Client: What surface of the target does this nanobody cover?

Consultant: A largely hydrophobic patch of helices and loops, bordered by arginines, on a winged helix-turn-helix domain-containing protein from Gammaproteobacteria. All structures and binding effects here are computed, not measured.

Client: The target sequence is: AGRSRAVPAHQLRGRRRLTRKEYAVLAALARHLGRVVTQQQLLKDIWGPTHVEDTHYLRVVVGHLRQKLGDDPASPRFLVTEAGVGYRLRDS

The starting nanobody is: QVQLVESGGGMVQPGGSLRLSCAASGFISSSYWMSWVRRAPGKGPEWVSSILQKGDIMLYADSVKGRFTISRDNAKNTLYLQMNSLKPEDTALYYCAKGSADSSGNRRDWGQGTQVTVSS

Here is the predicted structure of the unmutated complex.
Amino acid sequence: AGRSRAVPAHQLRGRRRLTRKEYAVLAALARHLGRVVTQQQLLKDIWGPTHVEDTHYLRVVVGHLRQKLGDDPASPRFLVTEAGVGYRLRDS
Amino acid sequence: QVQLVESGGGMVQPGGSLRLSCAASGFISSSYWMSWVRRAPGKGPEWVSSILQKGDIMLYADSVKGRFTISRDNAKNTLYLQMNSLKPEDTALYYCAKGSADSSGNRRDWGQGTQVTVSS
Repeated sequence: AGRSRAVPAHQLRGRRRLTRKEYAVLAALARHLGRVVTQQQLLKDIWGPTHVEDTHYLRVVVGHLRQKLGDDPASPRFLVTEAGVGYRLRDS
Repeated sequence: QVQLVESGGGMVQPGGSLRLSCAASGFISSSYWMSWVRRAPGKGPEWVSSILQKGDIMLYADSVKGRFTISRDNAKNTLYLQMNSLKPEDTALYYCAKGSADSSGNRRDWGQGTQVTVSS
């Protein structure tokens, strides 16, 4: 019999590590699965009230999330951009 | 017809543990995000946790992160919530849901719920 190795808890929960910001964005969208969360709300809640106009910060995080979820921005299966408004997670 | 049956609730003292189960039928649960939602006395629904289709991403409300663990067994079409270090504020009726619910009570297919009561 080969040596058995305990699998770390984080590997059982996910093989693609999420940064703090990535986790926060994904959790905010999952709380309202299928509904649009505005970019201002995401920026305020996750980066703070002084950053509500810094939409570039959010776009970068969403881009990284898409890569980690295997999502194609041209044909999204999970993360949908609602142009000029915000983002949503598809519920199916 | 989608059916969700929660179980495993009960009365525990602060600091105790419980493990909730949700038996799903009428759909392939591995094709959906699955969630736990709770209703405390006198309050509307509060999202607790969600787990992605493959079980590789798990998300938690800040109030439960580090204490609760969501998991799924796709072969048994079953969702779990391990609750440790329970506090009186965790007292609520716990539901599993296909997808998630928002704070406005947007309904998904929910079960009847299982009561968790944390008091000395």

Numbering is sequential along each chain, not by an antibody scheme. How do they meet?

Consultant: Binder W33 rests against target L26, L33 and L89, while CDR2 covers target L18, Y23, L26, A27 and F78. In the binder's framework, W47 meets target R31, and Y60 and K65 meet target Y23.

Client: The first trial edits the binder with D56I+I57R+D102G. I57 lies against target L18 and L26, and both aspartates graze target arginines. What happens?

Consultant: Predicted binding is far weaker, and no reliable pose emerges. Putting arginine among leucines is a plausible cause, though the edits aren't separated. The start remains the template, the best design so far, which changes only when a trial beats it.

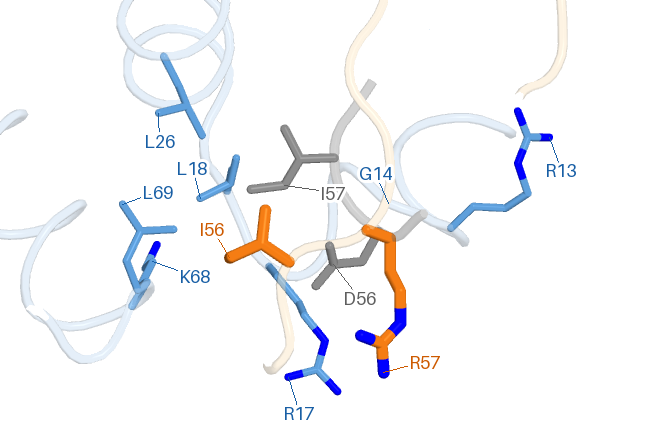
I57R+D56I near target R13, L18 and L26, with old side chains gray, new ones orange and target residues blue. The close-ups each come from a single predicted structure, whose polar contacts are dashed; the description keeps to bonds found in a majority of the models.

Client: What about I57L+D102E+R108L? D102 skims target R31 and H32, and R108 has no steady partner.

Consultant: Predicted affinity is essentially unchanged. L57 keeps target L26 but loses L18, and E102 forms a salt bridge with target R31. Leucine seems a tolerable hydrophobic substitute.

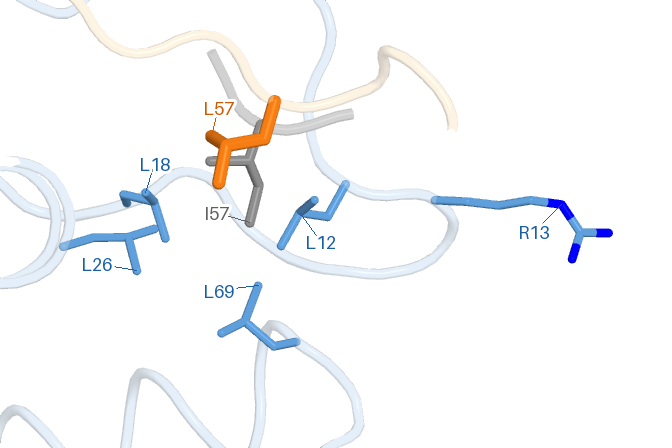
I57L beside target L18, L26 and L69.

Client: And D56G+S100A? D56 grazes target R13, R15 and R16, while S100 hydrogen-bonds to the backbone of target A30.

Consultant: It comes out level in the prediction. G56 brushes target Q11, and A100 rests on target L33, perhaps offsetting the lost hydrogen bond.

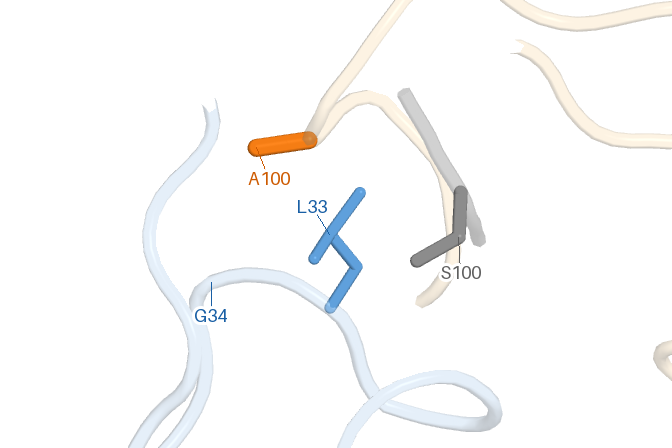
S100A near target L33 and G34, with the old binder laid onto the new pose.

Client: In G55K+S104G, the old residues only brush target R13 and R35, respectively. How does it fare?

Consultant: It comes out ahead in the prediction and becomes the template. The pose shifts, and K55 lies against target L69 and F78, hydrogen-bonding to the L69 backbone. Lysine's hydrocarbon stem and polar tip probably suit that spot. G104 has no steady contact.

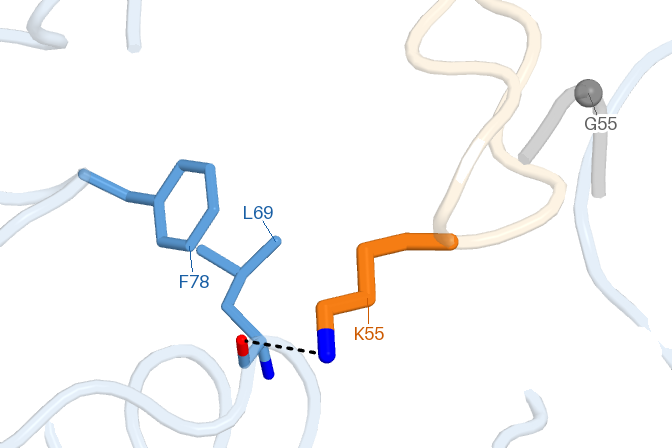
G55K beside target L69 and F78, with the old binder laid onto the new pose.

Client: A101S+D102V changes CDR3 residues that now lack steady contacts. Does it matter?

Consultant: Predicted affinity rises, and both edits are kept. S101 and V102 touch the target only lightly, but the pose shifts, and binder S103 hydrogen-bonds to target H32 and meets R35. The benefit may come from repositioning the loop.

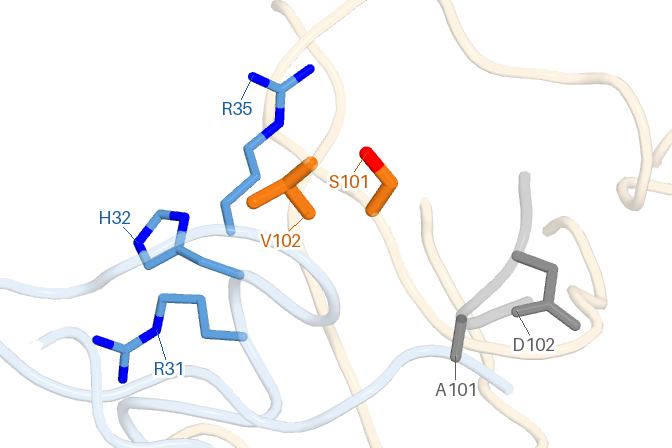
D102V+A101S near target R31, H32 and R35, with the old binder laid onto the new pose.

Client: What does S31D+S103D do? S103 holds target H32 and R35, while S31 has no partner.

Consultant: The predicted effect is neutral. D103 keeps the hydrogen bond and adds a salt bridge to target R35, and D31 stays unpaired. Binder K54 comes near target R77, so repulsion might cancel a gain.

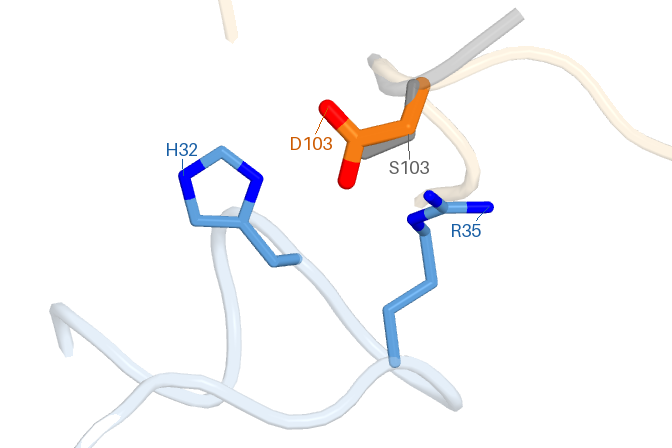
S103D beside target H32 and R35.

Client: How about D56E+S100M+S101Q? D56 now leans on target R13, and the serines skim target L33 and R35.

Consultant: It is expected to be a much weaker binder. The pose moves, E56 has no partner, and binder S103 loses target H32 and R35. The longer CDR3 side chains make only faint contact and may displace the loop.

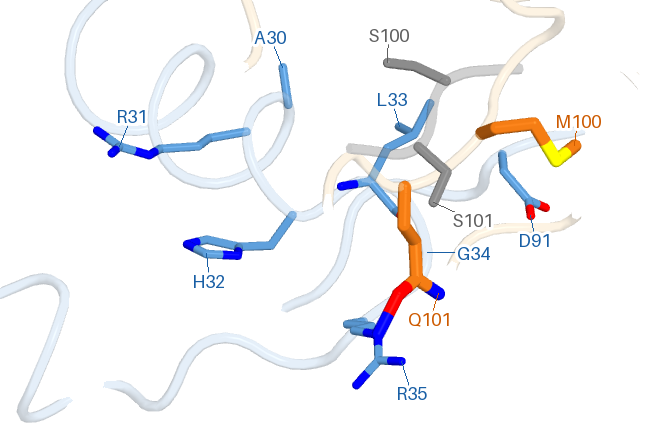
S101Q+S100M near target H32, L33, R35 and D91.

Client: And S100A+V102S, where S100 grazes target L33 and V102 grazes target R31 and H32?

Consultant: Predicted affinity falls. In a shifted pose, the new residues brush target D91 and R88, binder K55 loses target F78, and binder S103 loses its partners. Since S100A is tolerated earlier, suspicion leans toward V102S, without proof.

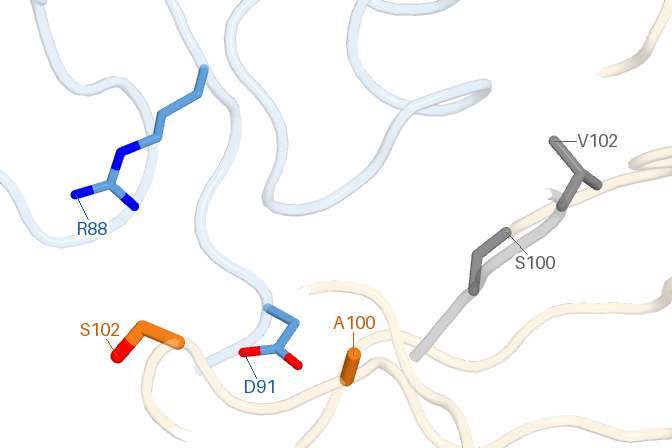
S100A+V102S near target R88 and D91, with the old binder laid onto the new pose.

Client: S100G+S101I+S103V replaces serines by target L33 and R35, including the one bonded to target H32. What follows?

Consultant: The predicted effect is negative. V103 cannot make that side-chain hydrogen bond, and I101 only skims target R31. The pose shifts and binder K55 and I57 lose contacts, suggesting that CDR3 edits can unsettle CDR2.

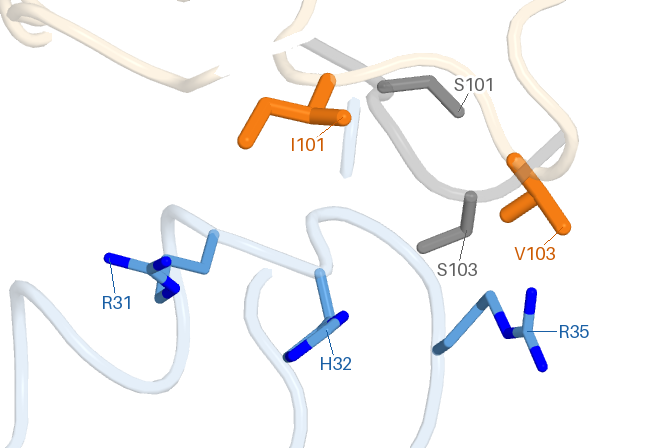
S101I+S103V near target R31, H32 and R35.

Client: What of L52N+S103G? L52 sits against target F78, and S103 against target H32 and R35.

Consultant: It comes out behind in the prediction. N52 leaves the target, G103 hardly reaches it, and binder K55 loses target F78 and its backbone hydrogen bond. Either edit could be responsible, since each removes a contact.

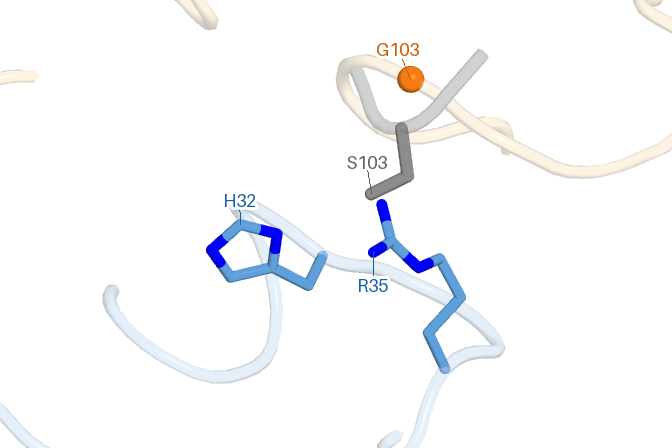
S103G beside target H32 and R35.

Client: And V102T+S103R, at the positions facing target R31, H32 and R35?

Consultant: Predicted binding stays about the same. T102 brushes target R31, and R103 lies against target R35 despite their like charges. Contact between the long side chains may offset the repulsion.

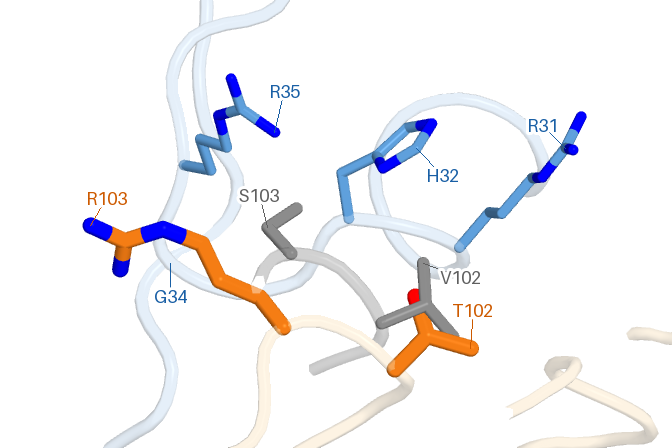
S103R+V102T near target R31, H32 and R35.

Client: Consider M58T+S100V+S103D. M58 rests on target R13, S100 skims target L33, and S103 bonds to target H32.

Consultant: Predicted affinity falls sharply. V100 presses on target A30 and L33, the pose shifts, and binder I57 loses target L26. T58 and D103 make only faint contact. S103D is tolerated earlier, so the other edits are likelier causes.

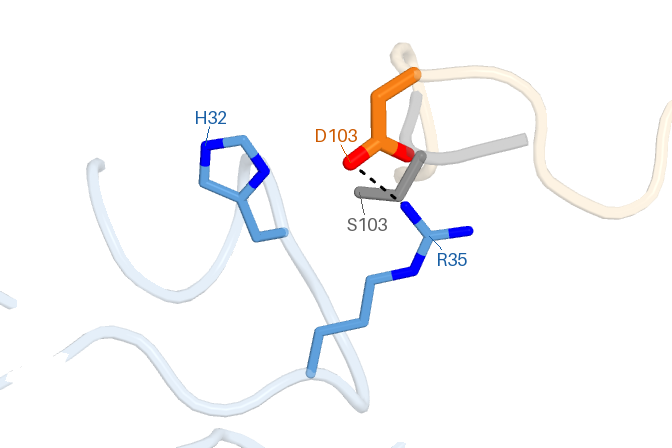
S103D near target H32 and R35.

Client: What about S31D+K54S+D56G? S31 is unpaired, K54 grazes target R15, and D56 leans on target R13.

Consultant: Predicted binding is stronger, making this the template. D31 forms a salt bridge with target R77, S54 and G56 touch little or nothing, and binder S103 loses its bond to target H32. The earlier S31D trial retains K54 and lacks this bridge, so removing the lysine may help it form.

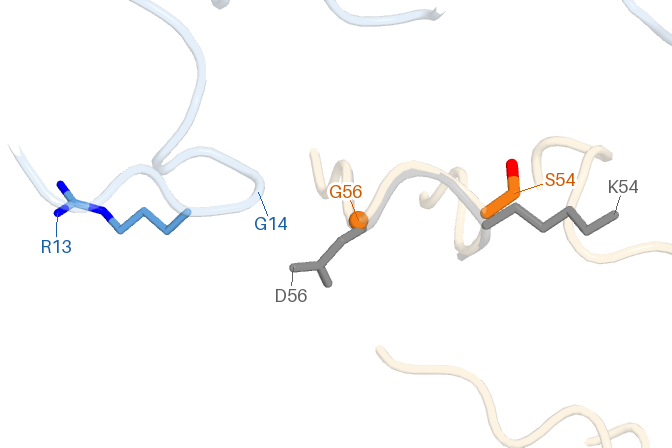
D56G+K54S near target R13 and G14.

Client: In W33L+S101E, W33 covers target L26, L33 and L89, while S101 brushes target R31, L33 and R35. The result?

Consultant: This is expected to be a weaker binder. The new leucine reaches only target L33, as does E101, faintly. The pose shifts, and binder K55 loses target F78. Leucine is probably too small to span the patch that tryptophan covers.

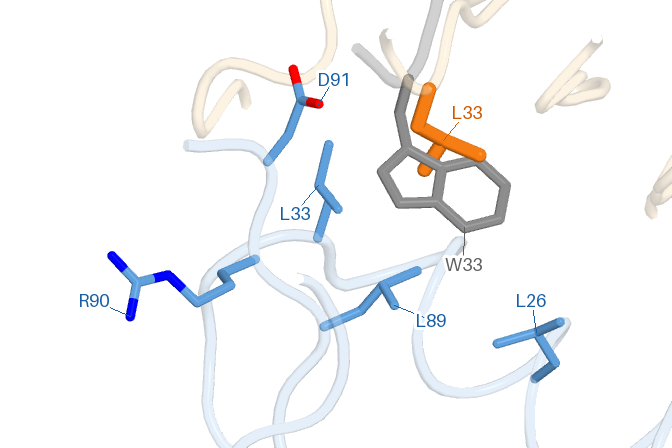
Binder edit W33L beside target L26, L33 and L89.

Client: And L52Y+L59I? L52 meets target F78, and L59 meets target Y23 and L26.

Consultant: It comes out far behind in the prediction. Both new residues keep those partners, and I59 adds target A30, but binder K55 loses target L69 and binder I57 trades target L26 for L69. Altered shapes may disturb their neighbours, though the contacts don't explain so large a drop.

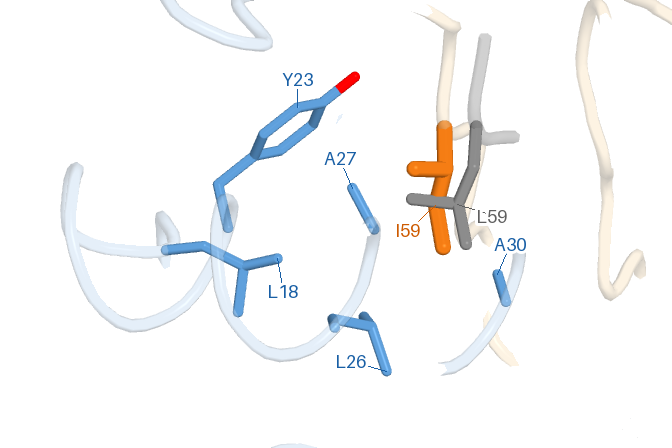
L59I beside target Y23, L26 and A30.

Client: How does S50I+S100E fare? These serines lightly touch target A30 and L33, respectively.

Consultant: The predicted effect is strongly negative. I50 presses against target A30, and E100 sits near target D91. As the pose shifts, binder W47 loses target A27 and binder K55 loses target L69. Crowding and repulsion between the acids could both contribute.

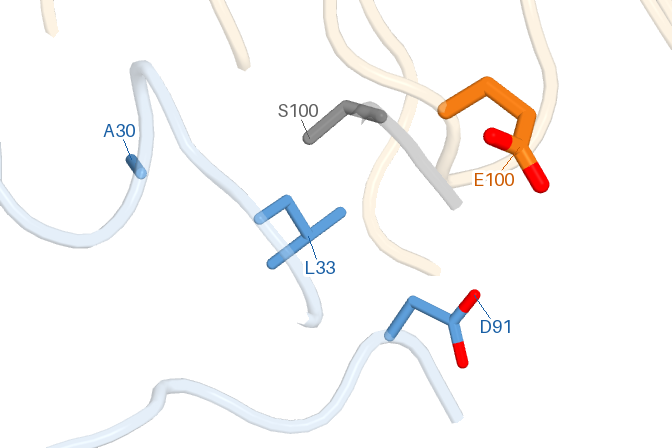
S100E near target A30, L33 and D91.

Client: What about G99M+S100Y? Both old residues skim target L33, and G99 also grazes target D91.

Consultant: Predicted binding is weaker. M99 settles against target L33 and L89, but Y100 only brushes target R90 and D91, and the pose moves. There may be too little room for this bulk.

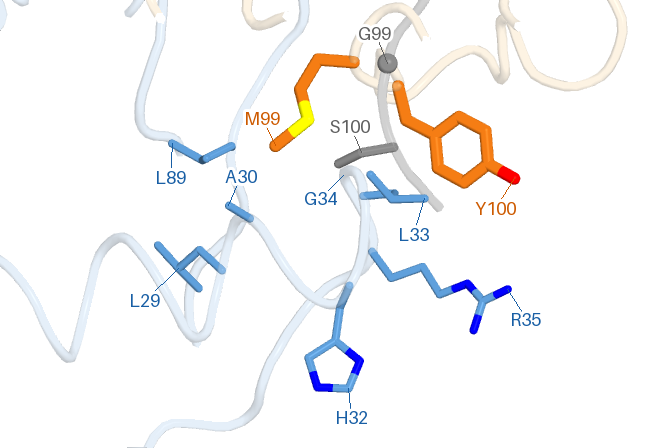
G99M+S100Y near target A30, L33 and L89.

Client: And S50N+S103A? S50 grazes target A30, and S103 now hydrogen-bonds to target R35.

Consultant: Predicted affinity falls steeply, with a shifted pose. N50 still grazes target A30, and A103 makes only light contacts. The lost hydroxyl may matter, or position 50 may need to stay small, which would also fit S50I.

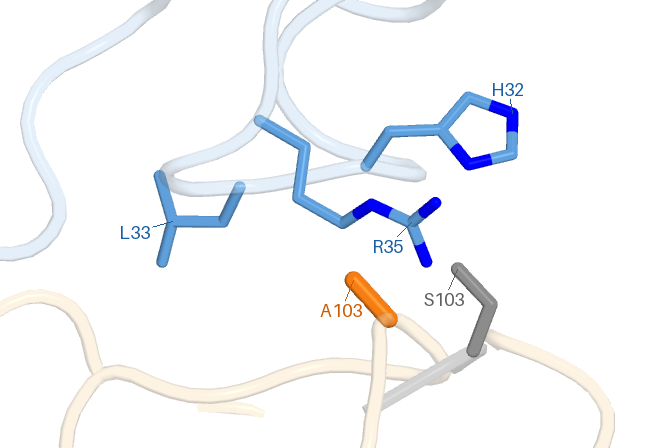
S103A near target H32, L33 and R35.

Client: What does Y32A+S100A+S103T do? Y32 rests on target S92, S100 skims target L33, and S103 bonds to target R35.

Consultant: The predicted effect is positive, and the edits are kept. A32 has no steady contact, A100 meets target D91, T103 meets target H32, and binder D31 gains target F78. Removing the tyrosine may let CDR1 settle closer, but no single edit can take the credit.

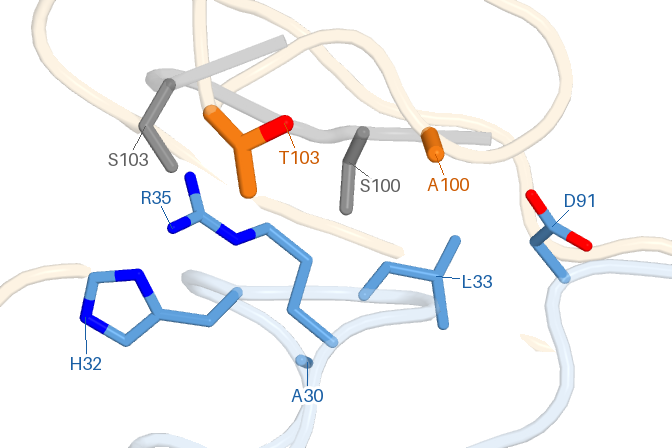
S103T+S100A near target H32, R35 and D91, with the old binder laid onto the new pose.

Client: Which design is best overall?

Consultant: That one, carrying S31D+Y32A+K54S+G55K+D56G+S100A+A101S+D102V+S103T+S104G. Its predicted binding is far stronger than the start's, and its interface is modelled with confidence.

Its sequence is: QVQLVESGGGMVQPGGSLRLSCAASGFISSDAWMSWVRRAPGKGPEWVSSILQSKGIMLYADSVKGRFTISRDNAKNTLYLQMNSLKPEDTALYYCAKGASVTGGNRRDWGQGTQVTVSS

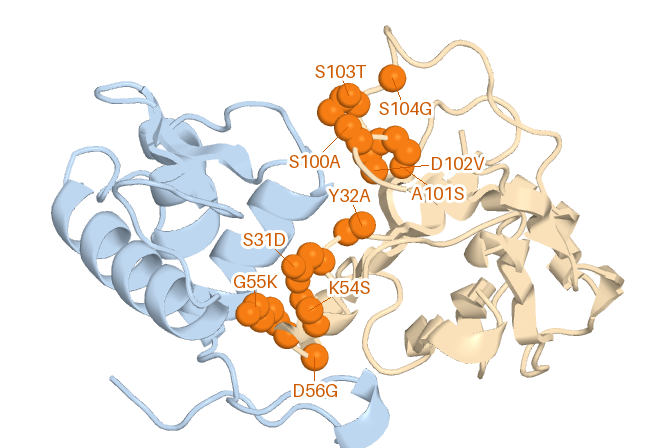
The whole final complex, with the target pale blue, the binder pale orange and side chains that differ from the start as orange spheres.

Client: So what does this target want from a binder?

Consultant: The predictions favor a hydrophobic centre: broad, aromatic W33 over target L26, L33 and L89, aliphatic I57 and L59 around target L26, and L52 on target F78. Binder W47 covers target A27, A30 and R31, while binder Y60 and K65 hold target Y23.

At the rim, they favor K55 reaching target L69 and F78, and acidic D31 pairing with target R77, alongside small residues at binder positions 54 and 56. In CDR3, they favor serine or alanine at 100, valine or threonine at 102, and a polar residue such as threonine at 103.

They disfavor charge at 57, a smaller residue at 33, bulk at 50, 99 or 100, acid near target D91, and reshaping 52 and 59 together. These preferences are inferred from combined edits, and a recurring pattern is that a new contact seldom pays when the binder's K55 or I57 loses its hold.